Student: The target is a response regulator from Phaeobacter, possibly just one domain of it: MANILVLEDDEIFASLLQDSLEQAGHFPITCEDATETIAQYHEYSFDLVITDLIVKKDNRAVPDGGVMVISFLQGLARDGYKIPPIIAMSGATQRRGLEQLLVTSKDLGATATLTKPFEPTELLTLIDQLLERSV

The starting design is a minibinder of 73 residues: SEEEEKQRAIAIIRAGLEEFARLELAGKGKAADRAALETLATIKEISDANPKLLPILVFEYIEFTMDLYRENQ

The two are predicted to dock like this:
């Protein structure tokens, strides 16, 4: 059971994630961009953050994506605050260059990575592993 | 100035991305992989020294990479 903050700009996939997390007994809040995600992080306490690395508006990538969330949380860690684990995810249109971004996202501050598409059970298993290590 | 530092950082990252693009379009996949990873390592190095540049430089990387595949279908 965990409070989970989710950044996912695809409404359908965000709804799938929310339903899966709720059925597993978690309390997700889903957001569409980094600005909303950071605002929610200020309002509530979260045990885990799941973020899509690339957010699109009008079918174009925008700066208001998951790296901004990672940068924000890493800034808090530099200031001495404890931050939750971070799962970075990236989409099925993976190409050379974008694949490398997901691989290196751990160096940028992510705790773990997932490549979409993934099964809900893969995500739930990873969440359990990360929450056990945080204890 | 901060704007000059930002523009110099962007220019450095763009040079790495142009090398990546050259290798990718030439079909040199392993060399393209290395160029991409080196560019991301440079982003990390610059961002470690100036953390507010991280989202700016990563966005430059994403935008360039997505435009490359869109234009060169």
């Amino acid at each position: 059971m965990a409070n989970i903050l989710v950044l996912e700009d695809d409404e359908i996939f965000a709804s799938l994630l929310q339903d899966s997390l709720e059925q597993a007994g978690h309390f997700p809040i889903t957001c569409e961009d980094a600005t909303e995600t950071i605002a929610q992080y200020h309002e509530y306490s979260f045990d885990l953050v799941i973020t899509d690395l690339i957010v699109k508006k009008d079918n174009r990538a925008v700066p208001d994506g998951g790296v901004m969330v990672i940068s924000f949380l890493q800034g808090l860690a530099r200031d001495g605050y404890k931050i939750p684990p971070i799962i970075a995810m990236s989409g099925a249109t993976q190409r050379r260059g974008l694949e490398q971004l997901l691989v290196t996202s751990k160096d940028l501050g992510a705790t773990a990575t997932l490549t979409k598409p993934f099964e809900p059970t893969e995500l739930l298993t990873l969440i359990d592993q990360l929450l056990e290590r945080s204890v | 100035s901060e704007e000059e530092e930002k523009q110099r950082a962007i220019a450095i990252i763009r040079a790495g991305l142009e090398e990546f693009a050259r290798l990718e379009l030439a079909g040199k996949g392993k060399a393209a992989d290395r160029a991409a990873l080196e560019t991301l390592a440079t982003i990390k190095e610059i961002s470690d020294a100036n953390p507010k540049l991280l989202p700016i430089l990563v966005f430059e990387y994403i935008e360039f990479t997505m435009d490359l595949y869109r234009e060169n279908q």

Where do they meet?

Tutor: The target's site includes a helical surface with V67, M68, S71, L98, Q100, L101, T104 and D107, and loops carrying I54, K56, R60 to P63, and R95 to G97. The binder lays its third helix across this site, while its first and second helices approach the target's R96. Every structure here, like every gain, loss or tie, is a computational estimate rather than a measurement. Each step mutates the parent, meaning the best binder so far, and is compared with it.

Student: What happens with F to A at position 20, in the first helix? F20 rests against the target's R96 and G97.

Tutor: The design ranks worse, and the parent stays. A20 makes no lasting contact, and the hydrogen bonds from the binder's G29 and D33 to the target's R96 and Q100 disappear. The ring probably supports this whole corner of the interface.

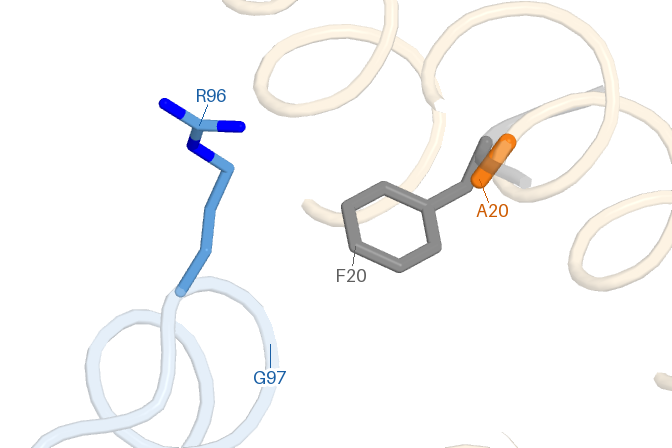
F to A at position 20 near the target's R96 and G97, with the old side chain gray, the new one orange and target residues blue. These views use one predicted model apiece and draw its polar contacts as dashes; the text goes by what most predictions agree on, which may be fewer bonds.

Student: And M to E at position 66, in the third helix, where methionine touches the target's K56, A61 and L98?

Tutor: That ranks better and becomes the parent. E66 gives up those packing contacts and forms a salt bridge with K56. Beside a positively charged loop, a complementary charge seems to be worth more than a flexible hydrophobic chain.

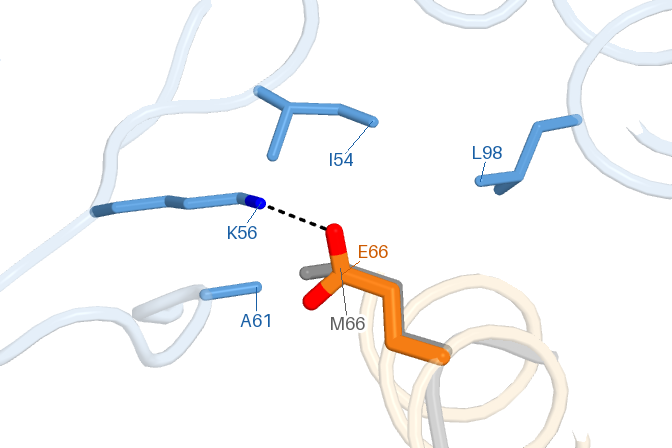
M to E at position 66, with the target's I54, K56, A61 and L98.

Student: What about F to H at position 20, putting a different ring where phenylalanine meets the target's R96 and G97?

Tutor: It ranks far lower and is dropped. H20 only grazes G97, and the binder's D33 again loses its hydrogen bond to Q100. Taken with alanine, this suggests a need for a large nonpolar side chain, though the contacts don't explain why histidine costs so much.

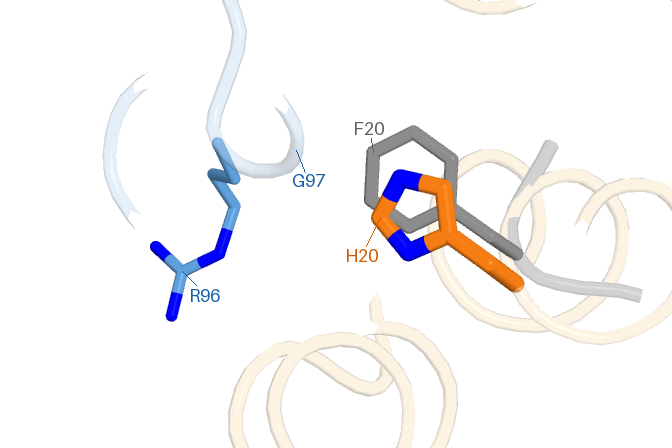
F to H at position 20, beside the target's R96 and G97.

Student: In the third helix, I62 lies against the target's I54 and L101. How does I to V at position 62 fare?

Tutor: Worse than the parent, so isoleucine stays. V62 keeps I54 but no longer reaches L101. Valine is one carbon shorter, which likely leaves a gap between these hydrophobic side chains.

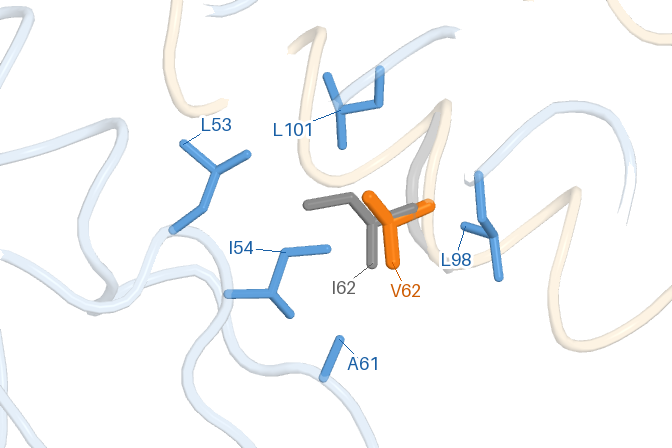
I to V at position 62, with the target's I54, L98 and L101.

Student: And I to Y at position 62, in that same spot between the target's I54 and L101?

Tutor: The ranking falls a long way, so it isn't kept. Y62 retains both partners, adds the target's A61 and L98, and touches and hydrogen bonds to K56. Those added contacts don't account for the loss. Perhaps the space suits isoleucine closely, and a bulky ring fits only with strain.

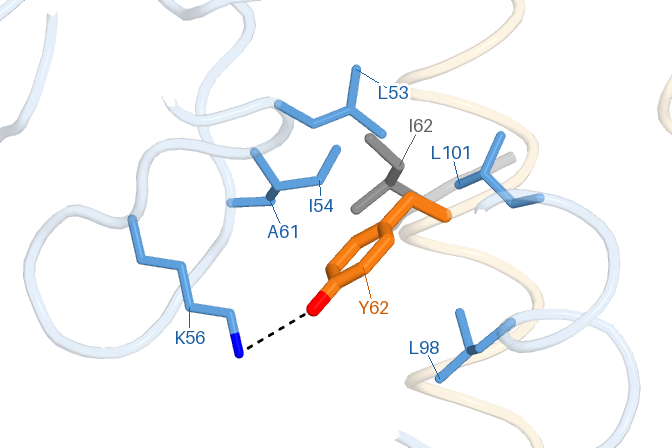
I to Y at position 62, among the target's I54, K56, A61, L98 and L101.

Student: K44, in the second helix, leans on the target's D107. What does K to H at position 44 do?

Tutor: It ranks lower, and lysine remains. H44 touches D107 and L108, but the binder's L40 loses the target's T104, and its L54 loses S71. A stiff, mostly neutral ring may suit the acidic neighbor less well and shift the nearby packing.

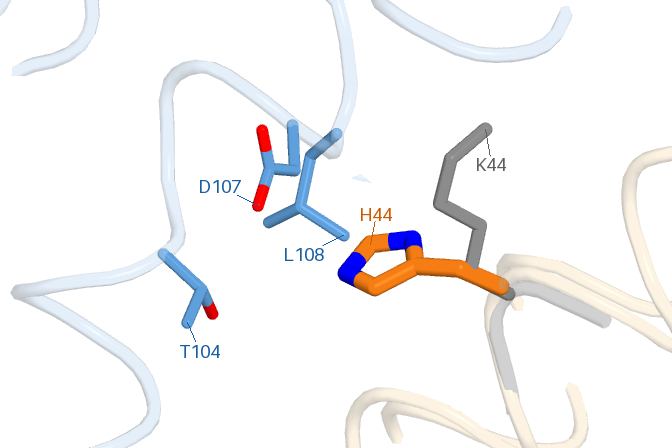
K to H at position 44, near the target's T104, D107 and L108.

Student: How about E to Y at position 63? That third-helix glutamate just brushes the target's R60.

Tutor: This design ranks worse and is set aside. Y63 lies against R60 and makes a hydrogen bond to it involving the backbone, while the binder's E66 gains a salt bridge to R60. The contacts leave the drop unexplained, although removing negative charge near an arginine might contribute.

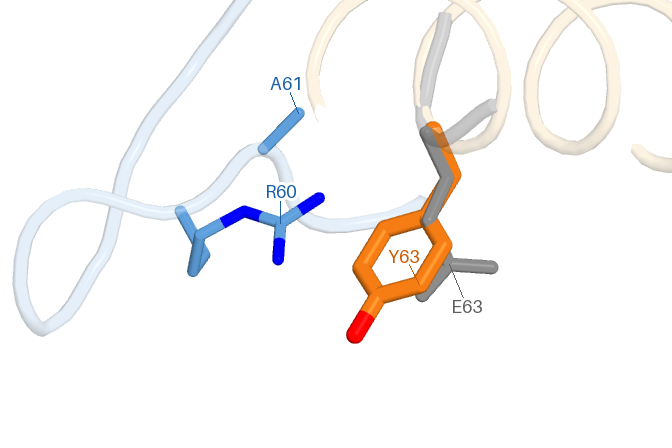
E to Y at position 63, beside the target's R60 and A61.

Student: Suppose K to R at position 44 comes with I to T at position 62. The lysine touches the target's D107, and the isoleucine its I54 and L101.

Tutor: Together they rank far worse, and neither is carried forward. R44 hardly reaches D107, and T62 keeps only I54. Losing L101 echoes the valine result, and threonine brings a hydroxyl into hydrophobic surroundings, but the blame can't be divided between the mutations.

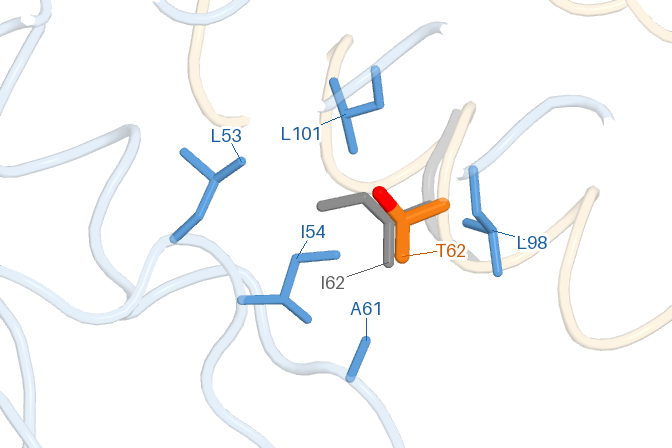
I to T at position 62, with the target's I54, L98 and L101.

Student: What follows from V to G at position 58? This third-helix valine sits against the target's V67 and L101.

Tutor: The design ranks much lower, leaving the parent in place. No reliable bound arrangement is predicted, so there are no new contacts to describe. Glycine removes the side chain and tends to loosen helices, and either effect could matter at the center of the interface.

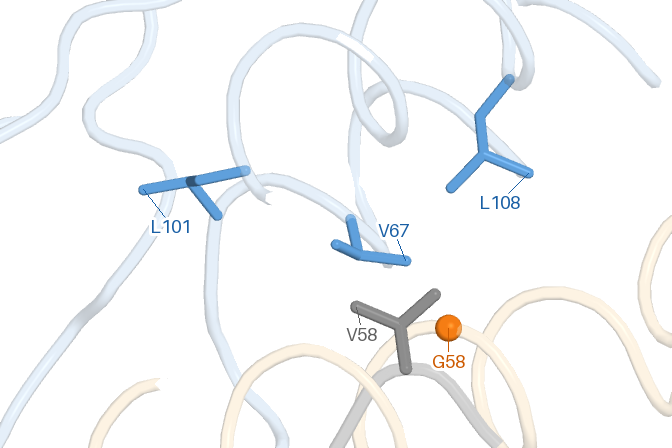
V to G at position 58, with the target's V67, L101 and L108.

Student: And P to V at position 55, early in the third helix, where proline touches the target's M68 and S71?

Tutor: Valine ranks higher, giving a new parent. V55 holds on to M68 without S71, and the binder's K44 now reaches the target's L108. Valine may steady the helix by restoring the backbone hydrogen bond donor that proline lacks, while still offering M68 a nonpolar partner.

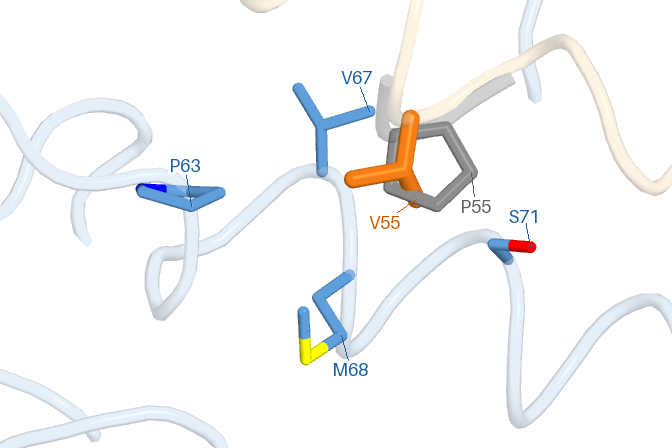
P to V at position 55, near the target's P63, V67, M68 and S71.

Student: A32, in the second helix, has only a glancing contact with the target's R96. What about A to W at position 32?

Tutor: It ranks far below the parent and is discarded. W32 covers R96 and G97, but the binder's F20 loses both, and its E24 stops packing against R96. Tryptophan appears to displace a side chain that the earlier mutations at position 20 suggest is important.

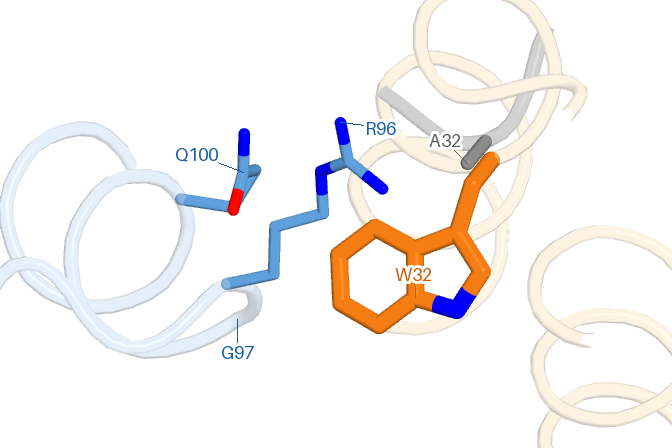
A to W at position 32, with the target's R96, G97 and Q100.

Student: In the third helix, D67 forms a salt bridge with the target's R60. What comes of D to Y at position 67?

Tutor: The two designs rank about level, so the parent stands. Y67 finds no stable partner, while the binder's E66 gains a salt bridge to the target's R95 and its T65 loses G97. The R60 bridge may contribute little, or the new one may compensate.

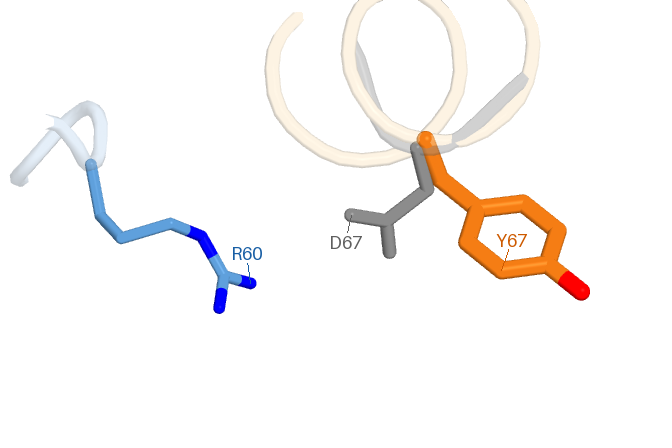
D to Y at position 67, beside the target's R60.

Student: And Y to F at position 69? In the parent, that tyrosine lies along the target's R95, near the end of the third helix.

Tutor: The ranking is essentially unchanged, and tyrosine stays. F69 touches R95 too, so the ring seems to be enough, with the hydroxyl adding little.

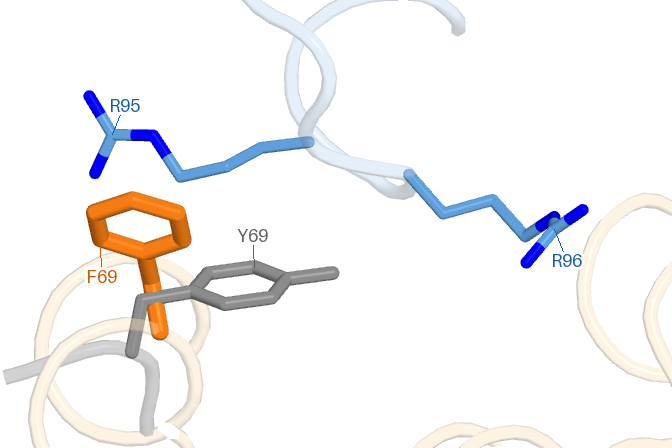
Y to F at position 69, with the target's R95 and R96.

Student: Take F to M at position 59 with Y to W at position 61, both in the third helix. F59 covers the target's A61, V62 and P63, while the binder's Y61 touches the target's G97 and hydrogen bonds to its backbone.

Tutor: The pair ranks worse and isn't adopted. Both new residues keep the old contacts, and W61 adds the target's L101, but the binder's T65 loses G97 and L98. The larger ring might crowd that neighbor, or methionine might cover the loop less well; this step can't separate the two.

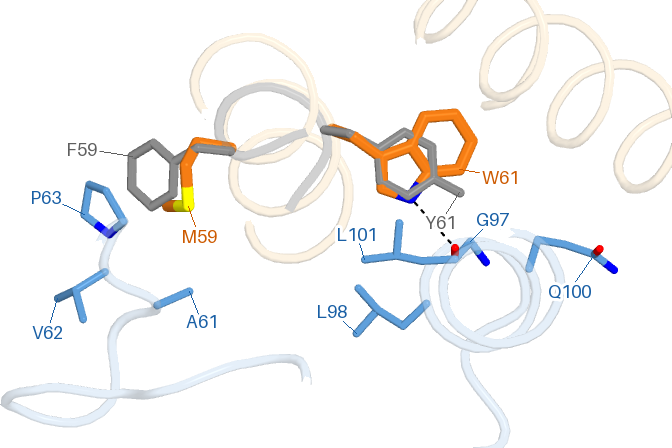
F to M at position 59 and Y to W at position 61, with the target's A61, V62, P63, G97 and L101.

Student: What about T to V at position 65 with L to F at position 68, in the same helix? T65 touches the target's G97 and L98, and L68 has no regular partner on the target.

Tutor: This combination ranks better and takes over as parent. V65 touches only L98, and F68 also stays clear of the target. Trading a hydroxyl for a methyl plausibly suits L98, and phenylalanine might help the binder's own packing, but neither can be credited alone.

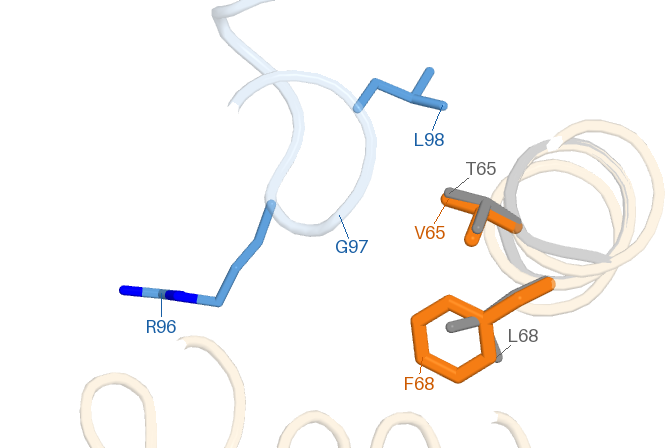
T to V at position 65 and L to F at position 68, near the target's R96, G97 and L98.

Student: The binder's L54, early in the third helix, meets the target's V67, S71 and L108. How does L to P at position 54 fare?

Tutor: It ranks far worse, so leucine is kept. P54 only skims V67 and S71, and both it and the binder's K44 are out of touch with L108. Proline likely lacks the reach for this patch and may distort the helix.

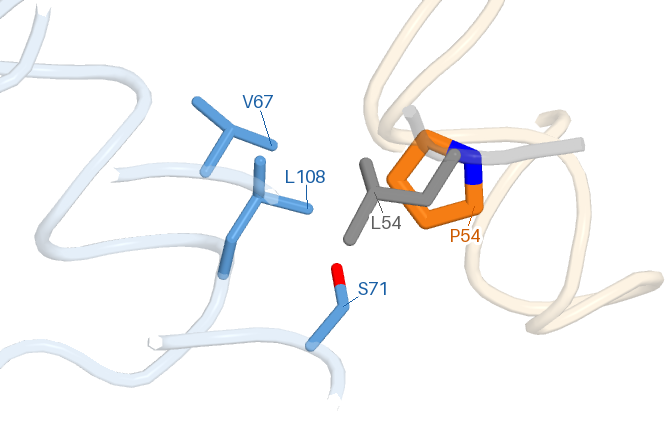
L to P at position 54, with the target's V67, S71 and L108.

Student: Which design comes out best overall?

Tutor: The one combining M to E at position 66, P to V at position 55, T to V at position 65 and L to F at position 68. It ranks far better than the start, and its interface is predicted with confidence: SEEEEKQRAIAIIRAGLEEFARLELAGKGKAADRAALETLATIKEISDANPKLLVILVFEYIEFVEDFYRENQ

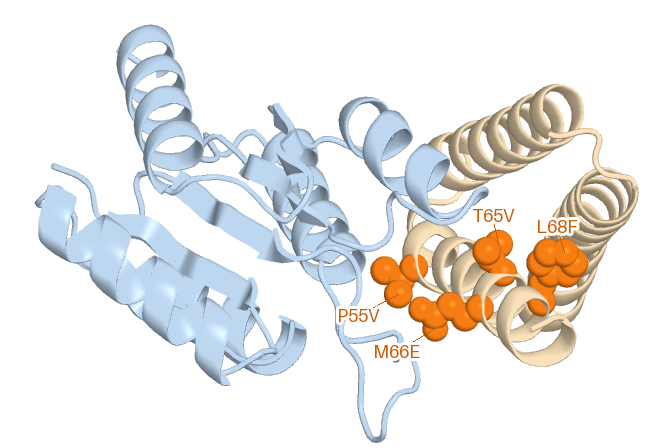
The whole final complex, with the target pale blue, the binder pale orange and the side chains that differ from the start as orange spheres.

Student: So what does this target want from a binder?

Tutor: The predictions favor a closely fitted hydrophobic face on the third helix. The binder's L54, V55, V58 and I62 cover the target's I54, V67, M68, L101 and L108, with isoleucine preferred at 62 over both smaller and larger replacements. V65 with F68 is favored as a pair.

Around that face, they favor glutamate at binder position 66 for the target's K56, lysine at 44 near D107, and phenylalanine at 20 against R96 and G97. Binder position 67 tolerates tyrosine, and 69 accepts either tyrosine or phenylalanine.

They argue against glycine at binder position 58, proline at 54 or 55, and bulky rings at 32, 62 or 63. Several lower-ranking designs gain contacts, so a new contact is worth judging by how it fits and what it displaces.